The binder covered a shallow, alanine-rich surface of arsenate reductase from Sphingomonadaceae, formed by two helical segments and the adjoining loops.

Target sequence: MTVKVERGIRAGMKATIYHNPRCGTSRNALAILEEAGAVVTIVEYLKTPPSRETLARLYAKAGITPRQGLRVKEPAAAALAGAPDDAILDAMAADPILIERPIVKTEKGVVLARPADKVREVL

Starting design, an 80-residue minibinder with three helices: MDPEVRRYGFEAVALMIKYLKDPDKKENYEKFVKHVEDFAKLLLRQSKEGPEEDKEEYYEDYLGLKGYIKMLKEKLKALQ

Structure prediction before any mutation:
């Protein structure tokens, strides 16, 4: 079994970022992970949408509700006014543009990294 | 939150998902648009007659939904 060696440090902290490369905050969060020497797995959630079960686990570990993870700048988010959390998760899984980003997961926890510096809370 | 607002919001999601799944199917579009139009009327009513602490939020939700409905209708025209 080949040991993975990344640009950062051997045995560096493992991190997953739910990433949109067209988003400045998402790029800044990735840069912080790389500067910290993390072994980063990048999930482009718009191409590879997370399941509703994955989203639920991420929000629970982050200590936020699905509504708090909703990208309110999206016009379609207006249709979610009043919707319960389970319906919001269904909508996000069906239309991943509704997912606020970036979400960063490490062994220490999960954070919705807005601003990007919040990544440091899980480093 | 007002129970009727919650119910309309839940049903709006169900209809949105059906519409997203097959957006060219006229029935899906018409049901979704009709429901969100009715939802907007409810939100406007609640912004005037509902609990004082919720009125501003319901009015902003109403404005957002009105804008989204306009976008949906413009999108349909562009596909003709």
């Amino acid at each position: 079994m080949t040991v993975k060696v990344e640009r950062g440090i051997r045995a560096g902290m493992k991190a997953t970022i739910y990433h949109n490369p067209r988003c400045g905050t998402s790029r800044n969060a990735l840069a912080i992970l790389e500067e910290a020497g993390a072994v980063v797995t990048i999930v482009e959630y718009l191409k590879t949408p997370p399941s509703r079960e994955t989203l639920a686990r991420l929000y629970a570990k982050a200590g936020i509700t699905p509504r708090q993870g909703l990208r309110v700048k999206e016009p379609a988010a207006a249709a979610l006014a009043g919707a319960p959390d389970d319906a919001i998760l269904d909508a996000m899984a069906a239309d991943p543009i509704l997912i606020e980003r970036p979400i960063v997961k490490t062994e220490k926890g999960v954070v919705l990294a807005r601003p990007a510096d919040k990544v440091r809370e899980v480093l | 939150m007002d129970p009727e607002v919650r119910r309309y919001g839940f049903e709006a999601v169900a209809l949105m998902i059906k519409y997203l799944k097959d957006p060219d199917k006229k029935e899906n579009y018409e049901k979704f648009v009709k429901h969100v139009e009715d939802f907007a009327k409810l939100l406007l009513r609640q912004s005037k007659e509902g609990p004082e602490e919720d009125k501003e939020e319901y009015y902003e939700d109403y404005l957002g939904l009105k804008g989204y409905i306009k976008m949906l209708k413009e999108k349909l025209k562009a596909l003709q």

The site ran from target P75 to L98, with a loop at A81 to P84 and acidic side chains at D90 and D95. All structures and outcomes came from computation, and none was measured experimentally. Each round altered the best design so far, called the template. Substituted residues always belong to the binder, and their contact partners to the target.

## Round 1

V13->I + L20->Y + F32->V + L65->H spanned all three helices. V13 had rested on L80 and A87, L20 on D95, F32 on A79, and L65 on A78 and A79. The variant ranked far worse, with no reliable placement on the target. Reshaping these nonpolar contacts together may have spoiled the fit, and the starting design remained the template.

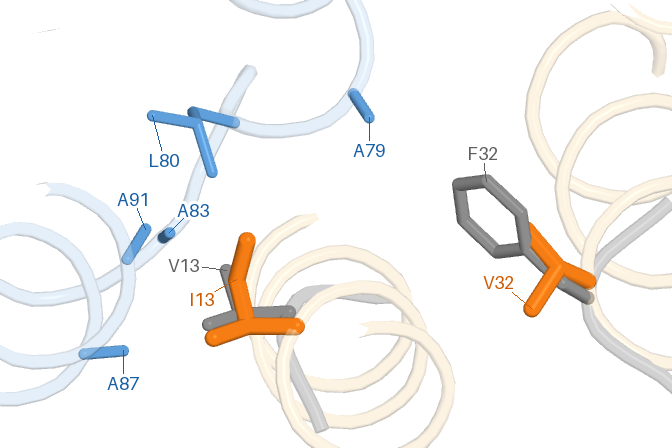
V13->I and F32->V overlaid on the template pose near target A79, L80 and A87, with old side chains gray, new ones orange and target residues blue. Throughout, dashed lines are the polar contacts of just the one model drawn; the text follows the consensus of the predictions, so the two can differ.

## Round 2

In V13->I + F39->Y + G64->S + Y68->L, V13 had touched L80 and A87, F39 had met A81, G64 had grazed A78, and Y68 had covered P75, A76 and A79. The modelled interface deteriorated sharply, leaving the binding mode uncertain. Leucine may have been a poor replacement for the broad tyrosine ring, and the template was kept.

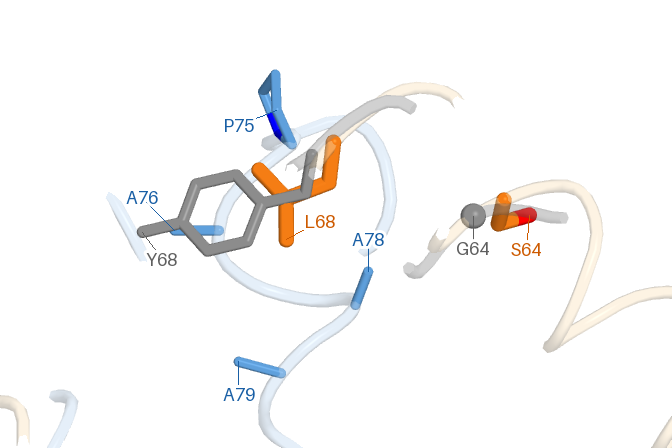
Y68->L and G64->S overlaid on the template pose beside target P75, A76, A78 and A79.

## Round 3

R6->E + F39->M + M71->L replaced an arginine that brushed G82, a phenylalanine on A81 and a methionine on P75. The combination was computed to be favorable and became the template. M39 and L71 kept the same partners, E6 lightly touched G82 and P84, and binder F10 lost A87. Flexible methionine may have suited the small A81, but the contacts did not explain the gain.

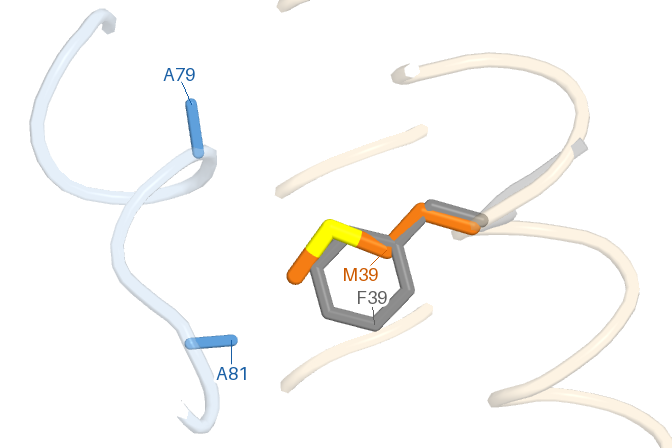
F39->M beside target A79 and A81.

## Round 4

E6->R + G9->A + G50->A + G64->A altered positions with little contact. E6 had skimmed G82 and P84, G9 lay near A79 and A81 to A83, G64 grazed A78, and the loop residue G50 had no stable partner. The design ranked much worse and could not be placed reliably. Where glycine allowed a close approach, even a methyl group may have been too large.

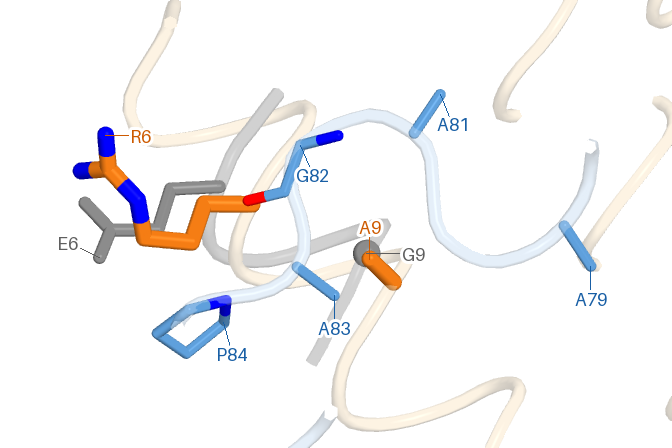
G9->A and E6->R overlaid on the template pose along target A79 and A81 to P84.

## Round 5

Before E6->A + F10->Y + L20->F + Y68->Q, E6 had bordered G82 and P84, F10 lay on P84, L20 on A94 and D95, and Y68 on P75, A76 and A79. The set was computed to be strongly unfavorable, without a dependable pose. Polar glutamine probably could not replace an aromatic face against proline and alanine.

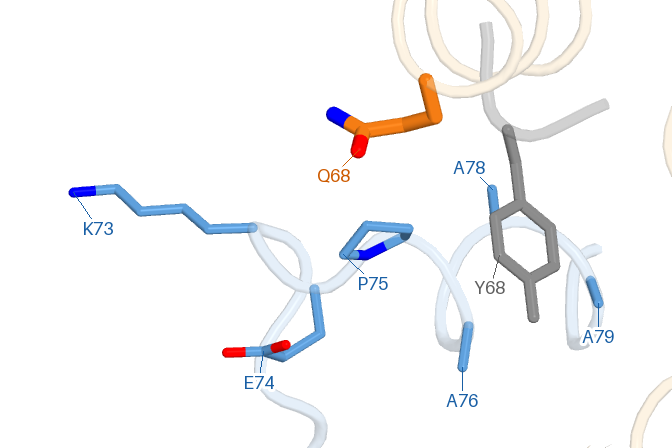
Y68->Q near target P75, A76 and A79.

## Round 6

R7->K + M16->K + L20->V + D61->A began from R7 without a stable partner, M16 loosely touching A76, A79, L80 and L98, L20 on A94 and D95, and D61 on A81. The modelled interface deteriorated greatly. K16 formed a salt bridge with D95, but V20 only grazed A94 and A61 only grazed A81, while binder V13 lost L80 and binder F32 lost A79. The ion pair apparently could not offset the reduced nonpolar packing.

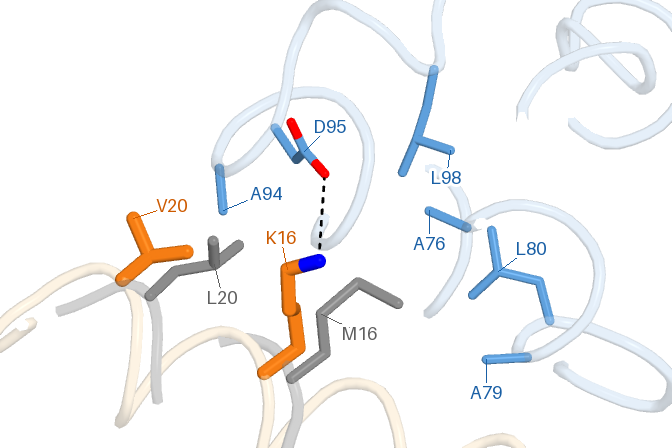
M16->K and L20->V near target L80, A94, D95 and L98.

## Round 7

Of the residues changed in K18->E + L20->V + D38->E, only L20 had steady contacts, with A94 and D95. The variant ranked far worse and had no well-defined pose. The contacts offered no clear explanation, although K18->E added negative charge to the helix running past target D90 and D95.

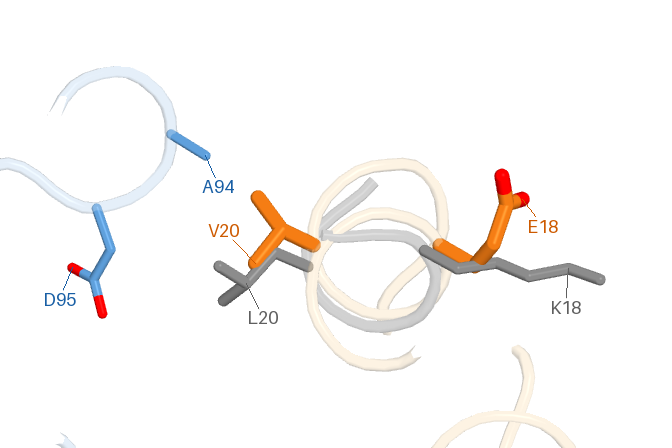
L20->V and K18->E overlaid on the template pose, with target A94 and D95.

## Round 8

F10->L + L43->M + L71->E changed residues resting on P84, grazing A81 and resting on P75, respectively. The result ranked worse than the template. L10 and E71 kept their partners and M43 settled onto A81, but binder M39 lost A81 and binder L65 lost A79. M43 may simply have displaced M39, and a carboxylate was probably a poor neighbor for proline.

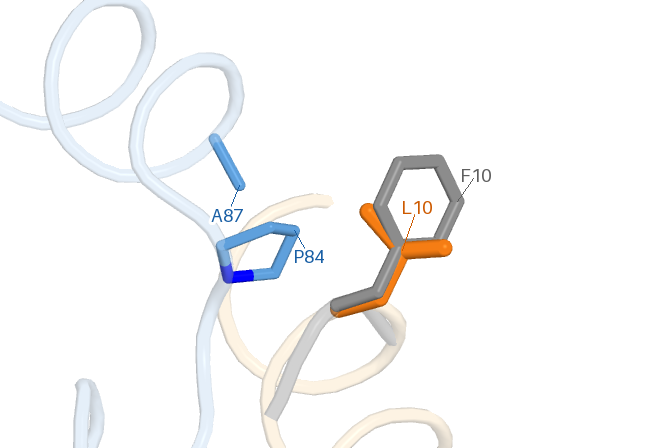
F10->L beside target P84 and A87.

## Round 9

For I17->V + M39->F + L43->W + L65->I, the earlier contacts were I17 with D90 and A94, M39 and marginally L43 with A81, and L65 with A78 and A79. The modelled interface deteriorated severely, and no trustworthy pose emerged. The starting design had accommodated F39, but adding tryptophan one turn away may have overcrowded A81.

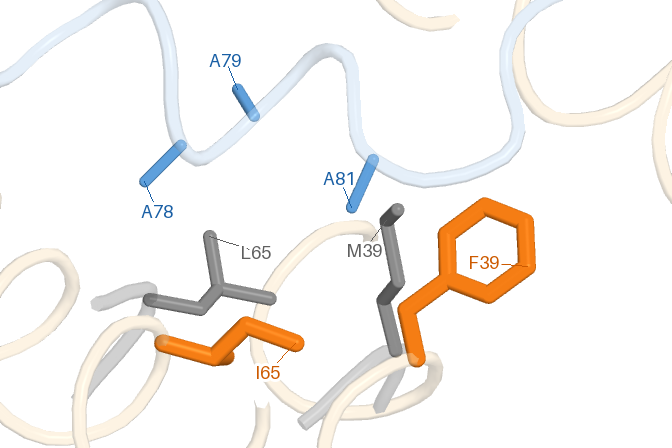
M39->F and L65->I overlaid on the template pose at target A78, A79 and A81.

## Round 10

V5->P + E6->R + Y68->N replaced V5 and E6, both at the fringe of the loop around G82, and Y68, which covered P75, A76 and A79. It was computed to be highly unfavorable, with the binder's position unresolved. Proline could have distorted the first helix, while asparagine offered little nonpolar surface.

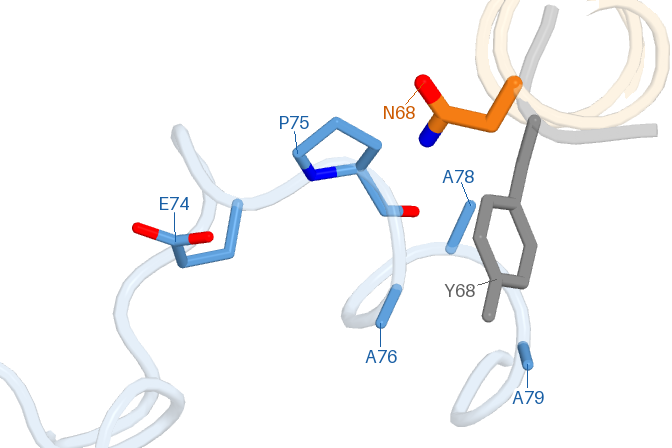
Y68->N overlaid on the template pose near target P75, A76 and A79.

## Round 11

In V5->M + M16->V + I17->H, V5 had brushed A81 and G82, M16 had loosely met A76, A79, L80 and L98, and I17 had lain against D90 and A94. The design ranked far worse, lacking a credible pose. Valine's shorter reach and histidine's polarity may both have weakened the first helix's nonpolar face.

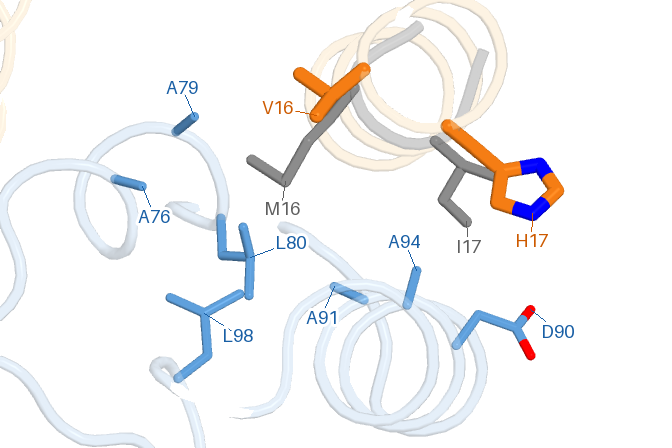
M16->V and I17->H overlaid on the template pose near target L80, D90, A94 and L98.

## Round 12

E6->M + G9->F + F32->M + L43->W involved E6 and G9 alongside the A81 to P84 loop, F32 on A79, and L43 just reaching A81. The modelled interface deteriorated markedly and could not be defined with confidence. Large rings at 9 and 43 may have held the binder away from that loop.

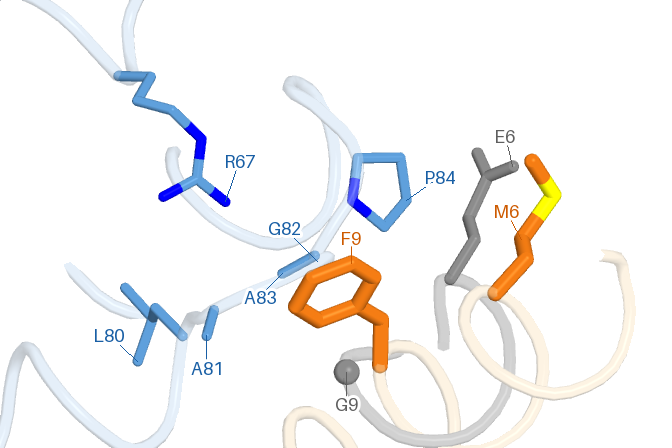
G9->F and E6->M overlaid on the template pose along target L80 to P84.

## Round 13

G9->Y + V13->I + L65->F altered G9 near A79 and A81 to A83, V13 on L80, A87 and A91, and L65 on A78 and A79. These substitutions were computed to be very unfavorable and gave no reliable complex. Each added volume where the surfaces already met, suggesting crowding.

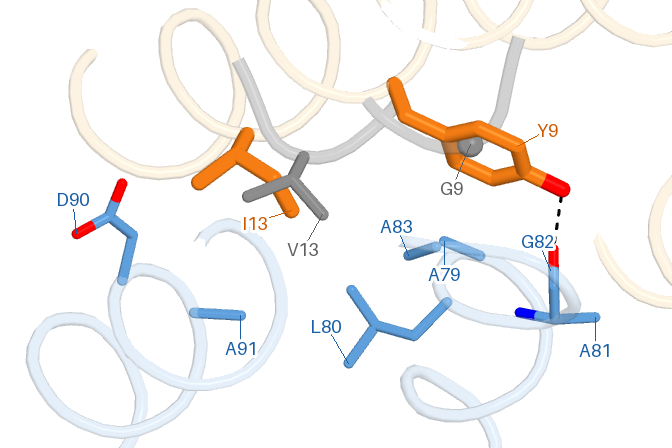
V13->I and G9->Y near target A79 to A83 and A91.

## Round 14

With E6->A + L65->A + Y68->L, the outgoing residues had grazed G82 and P84, met A78 and A79, and covered P75, A76 and A79, respectively. The variant ranked much worse, its pose uncertain. Smaller side chains on the third helix probably failed to reach the target's short alanines.

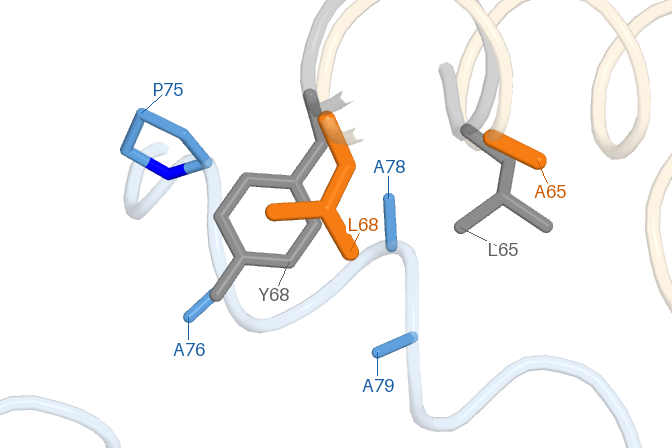
Y68->L and L65->A overlaid on the template pose at target P75, A76, A78 and A79.

## Round 15

V13->T + V36->R + L65->F replaced V13 on L80, A87 and A91, V36 at the edge of A79, and L65 on A78 and A79. The modelled interface deteriorated steeply, with no dependable placement. A hydroxyl and a positive charge were likely costly to bury against nonpolar partners.

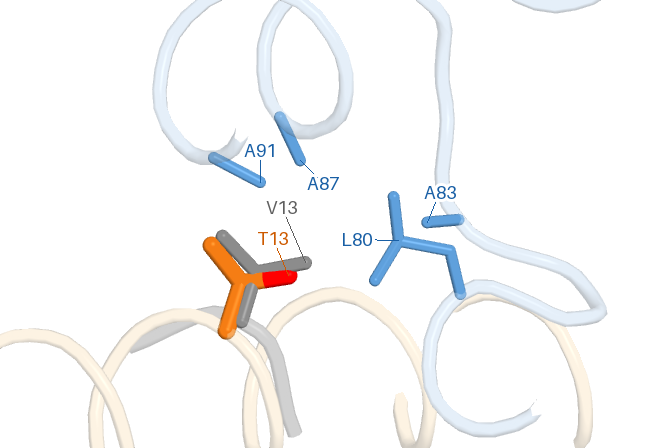
V13->T overlaid on the template pose among target L80, A83, A87 and A91.

## Round 16

Before G9->F + I17->E + G64->M + L71->W, the glycines had skimmed the stretch from A78 to A83, I17 had met D90 and A94, and L71 had met P75. The combination ranked far worse and lacked a convincing pose. Added bulk at the glycines and repulsion between E17 and target D90 were both plausible causes.

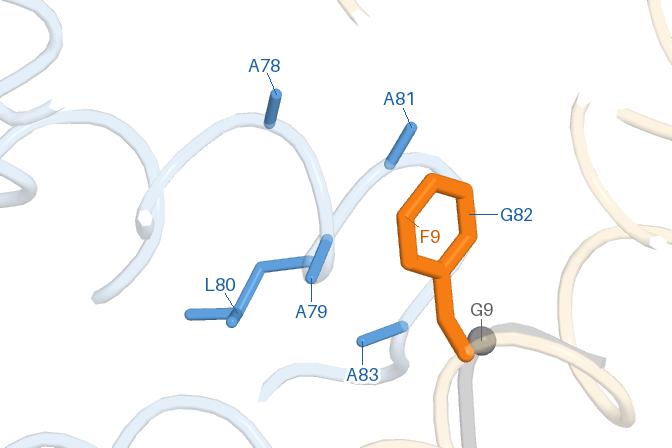
G9->F overlaid on the template pose along target A78 to A83.

## Round 17

V13->L + L20->N + L43->A changed V13 on L80, A87 and A91, L20 on A94 and D95, and L43 at the margin of A81. The set was computed to be strongly unfavorable, leaving the pose undetermined. Like isoleucine and threonine, leucine may have fitted the site at 13 less well than valine, although none was tried alone.

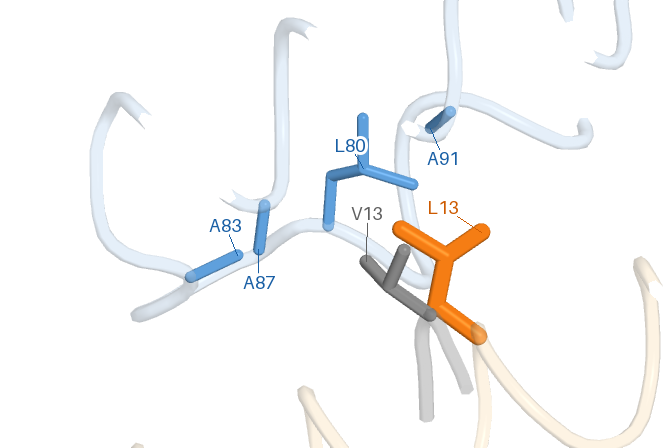
V13->L overlaid on the template pose among target L80, A83, A87 and A91.

## Round 18

In F10->K + L20->V + V36->L + K41->E, F10 had rested on P84, L20 on A94 and D95, V36 had grazed A79, and K41 had no stable partner. The modelled interface improved, and this variant became the template. K10 kept P84, presumably through its aliphatic stem, V20 kept D95, L36 pressed against A79, and E41 made no steady contact. Binder M16 gained firm contact with A76, while binder L65 lost A79. Leucine's longer reach at 36 may have helped, but no substitution was isolated, and L20->V had also appeared in much worse variants.

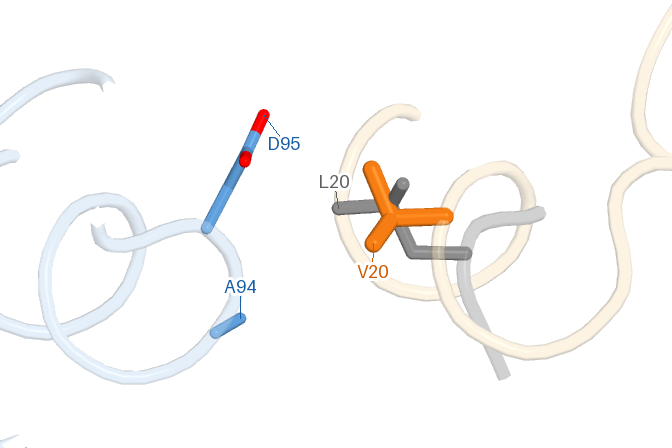
L20->V beside target A94 and D95.

## The resulting design

The best design came from round 18 and carried R6->E + F10->K + L20->V + V36->L + F39->M + K41->E + M71->L. It ranked better than the start, and its interface was predicted with confidence.

Final sequence: MDPEVERYGKEAVALMIKYVKDPDKKENYEKFVKHLEDMAELLLRQSKEGPEEDKEEYYEDYLGLKGYIKLLKEKLKALQ

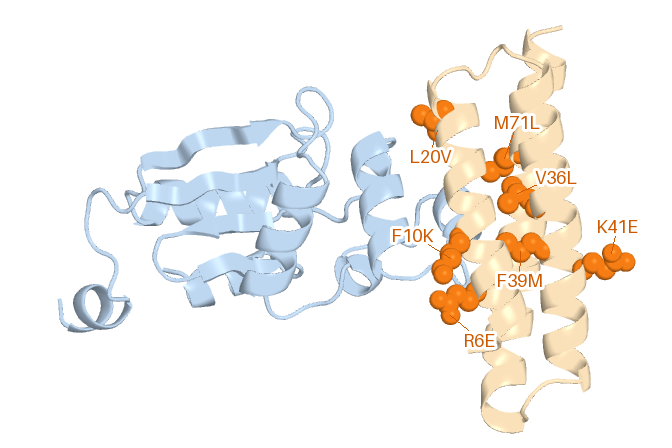
The whole final complex, with the target pale blue, the binder pale orange and side chains that differ from the start as orange spheres.

The predictions favored closely fitted, mostly nonpolar side chains on this surface, though every preference was inferred from combined substitutions. On the binder's first helix, these were compact V13 against target L80, A87 and A91, long M16 against A76 and L80, and branched I17 against D90 and A94. On the second, F32 and L36 met target A79 and M39 met A81. On the third, aromatic Y68 covered target P75, A76 and A79, with leucines at 65 and 71 on A78 and P75, and D61 beside A81. Binder positions 10 and 20 allowed more variety, accepting lysine at target P84 and valine at D95.

The predictions argued against adding side chains at binder G9 and G64, placing tryptophan at 43, replacing V13 or Y68, resizing L65, and putting polar or charged groups at 16, 17, 36 or 71, even where a salt bridge could form.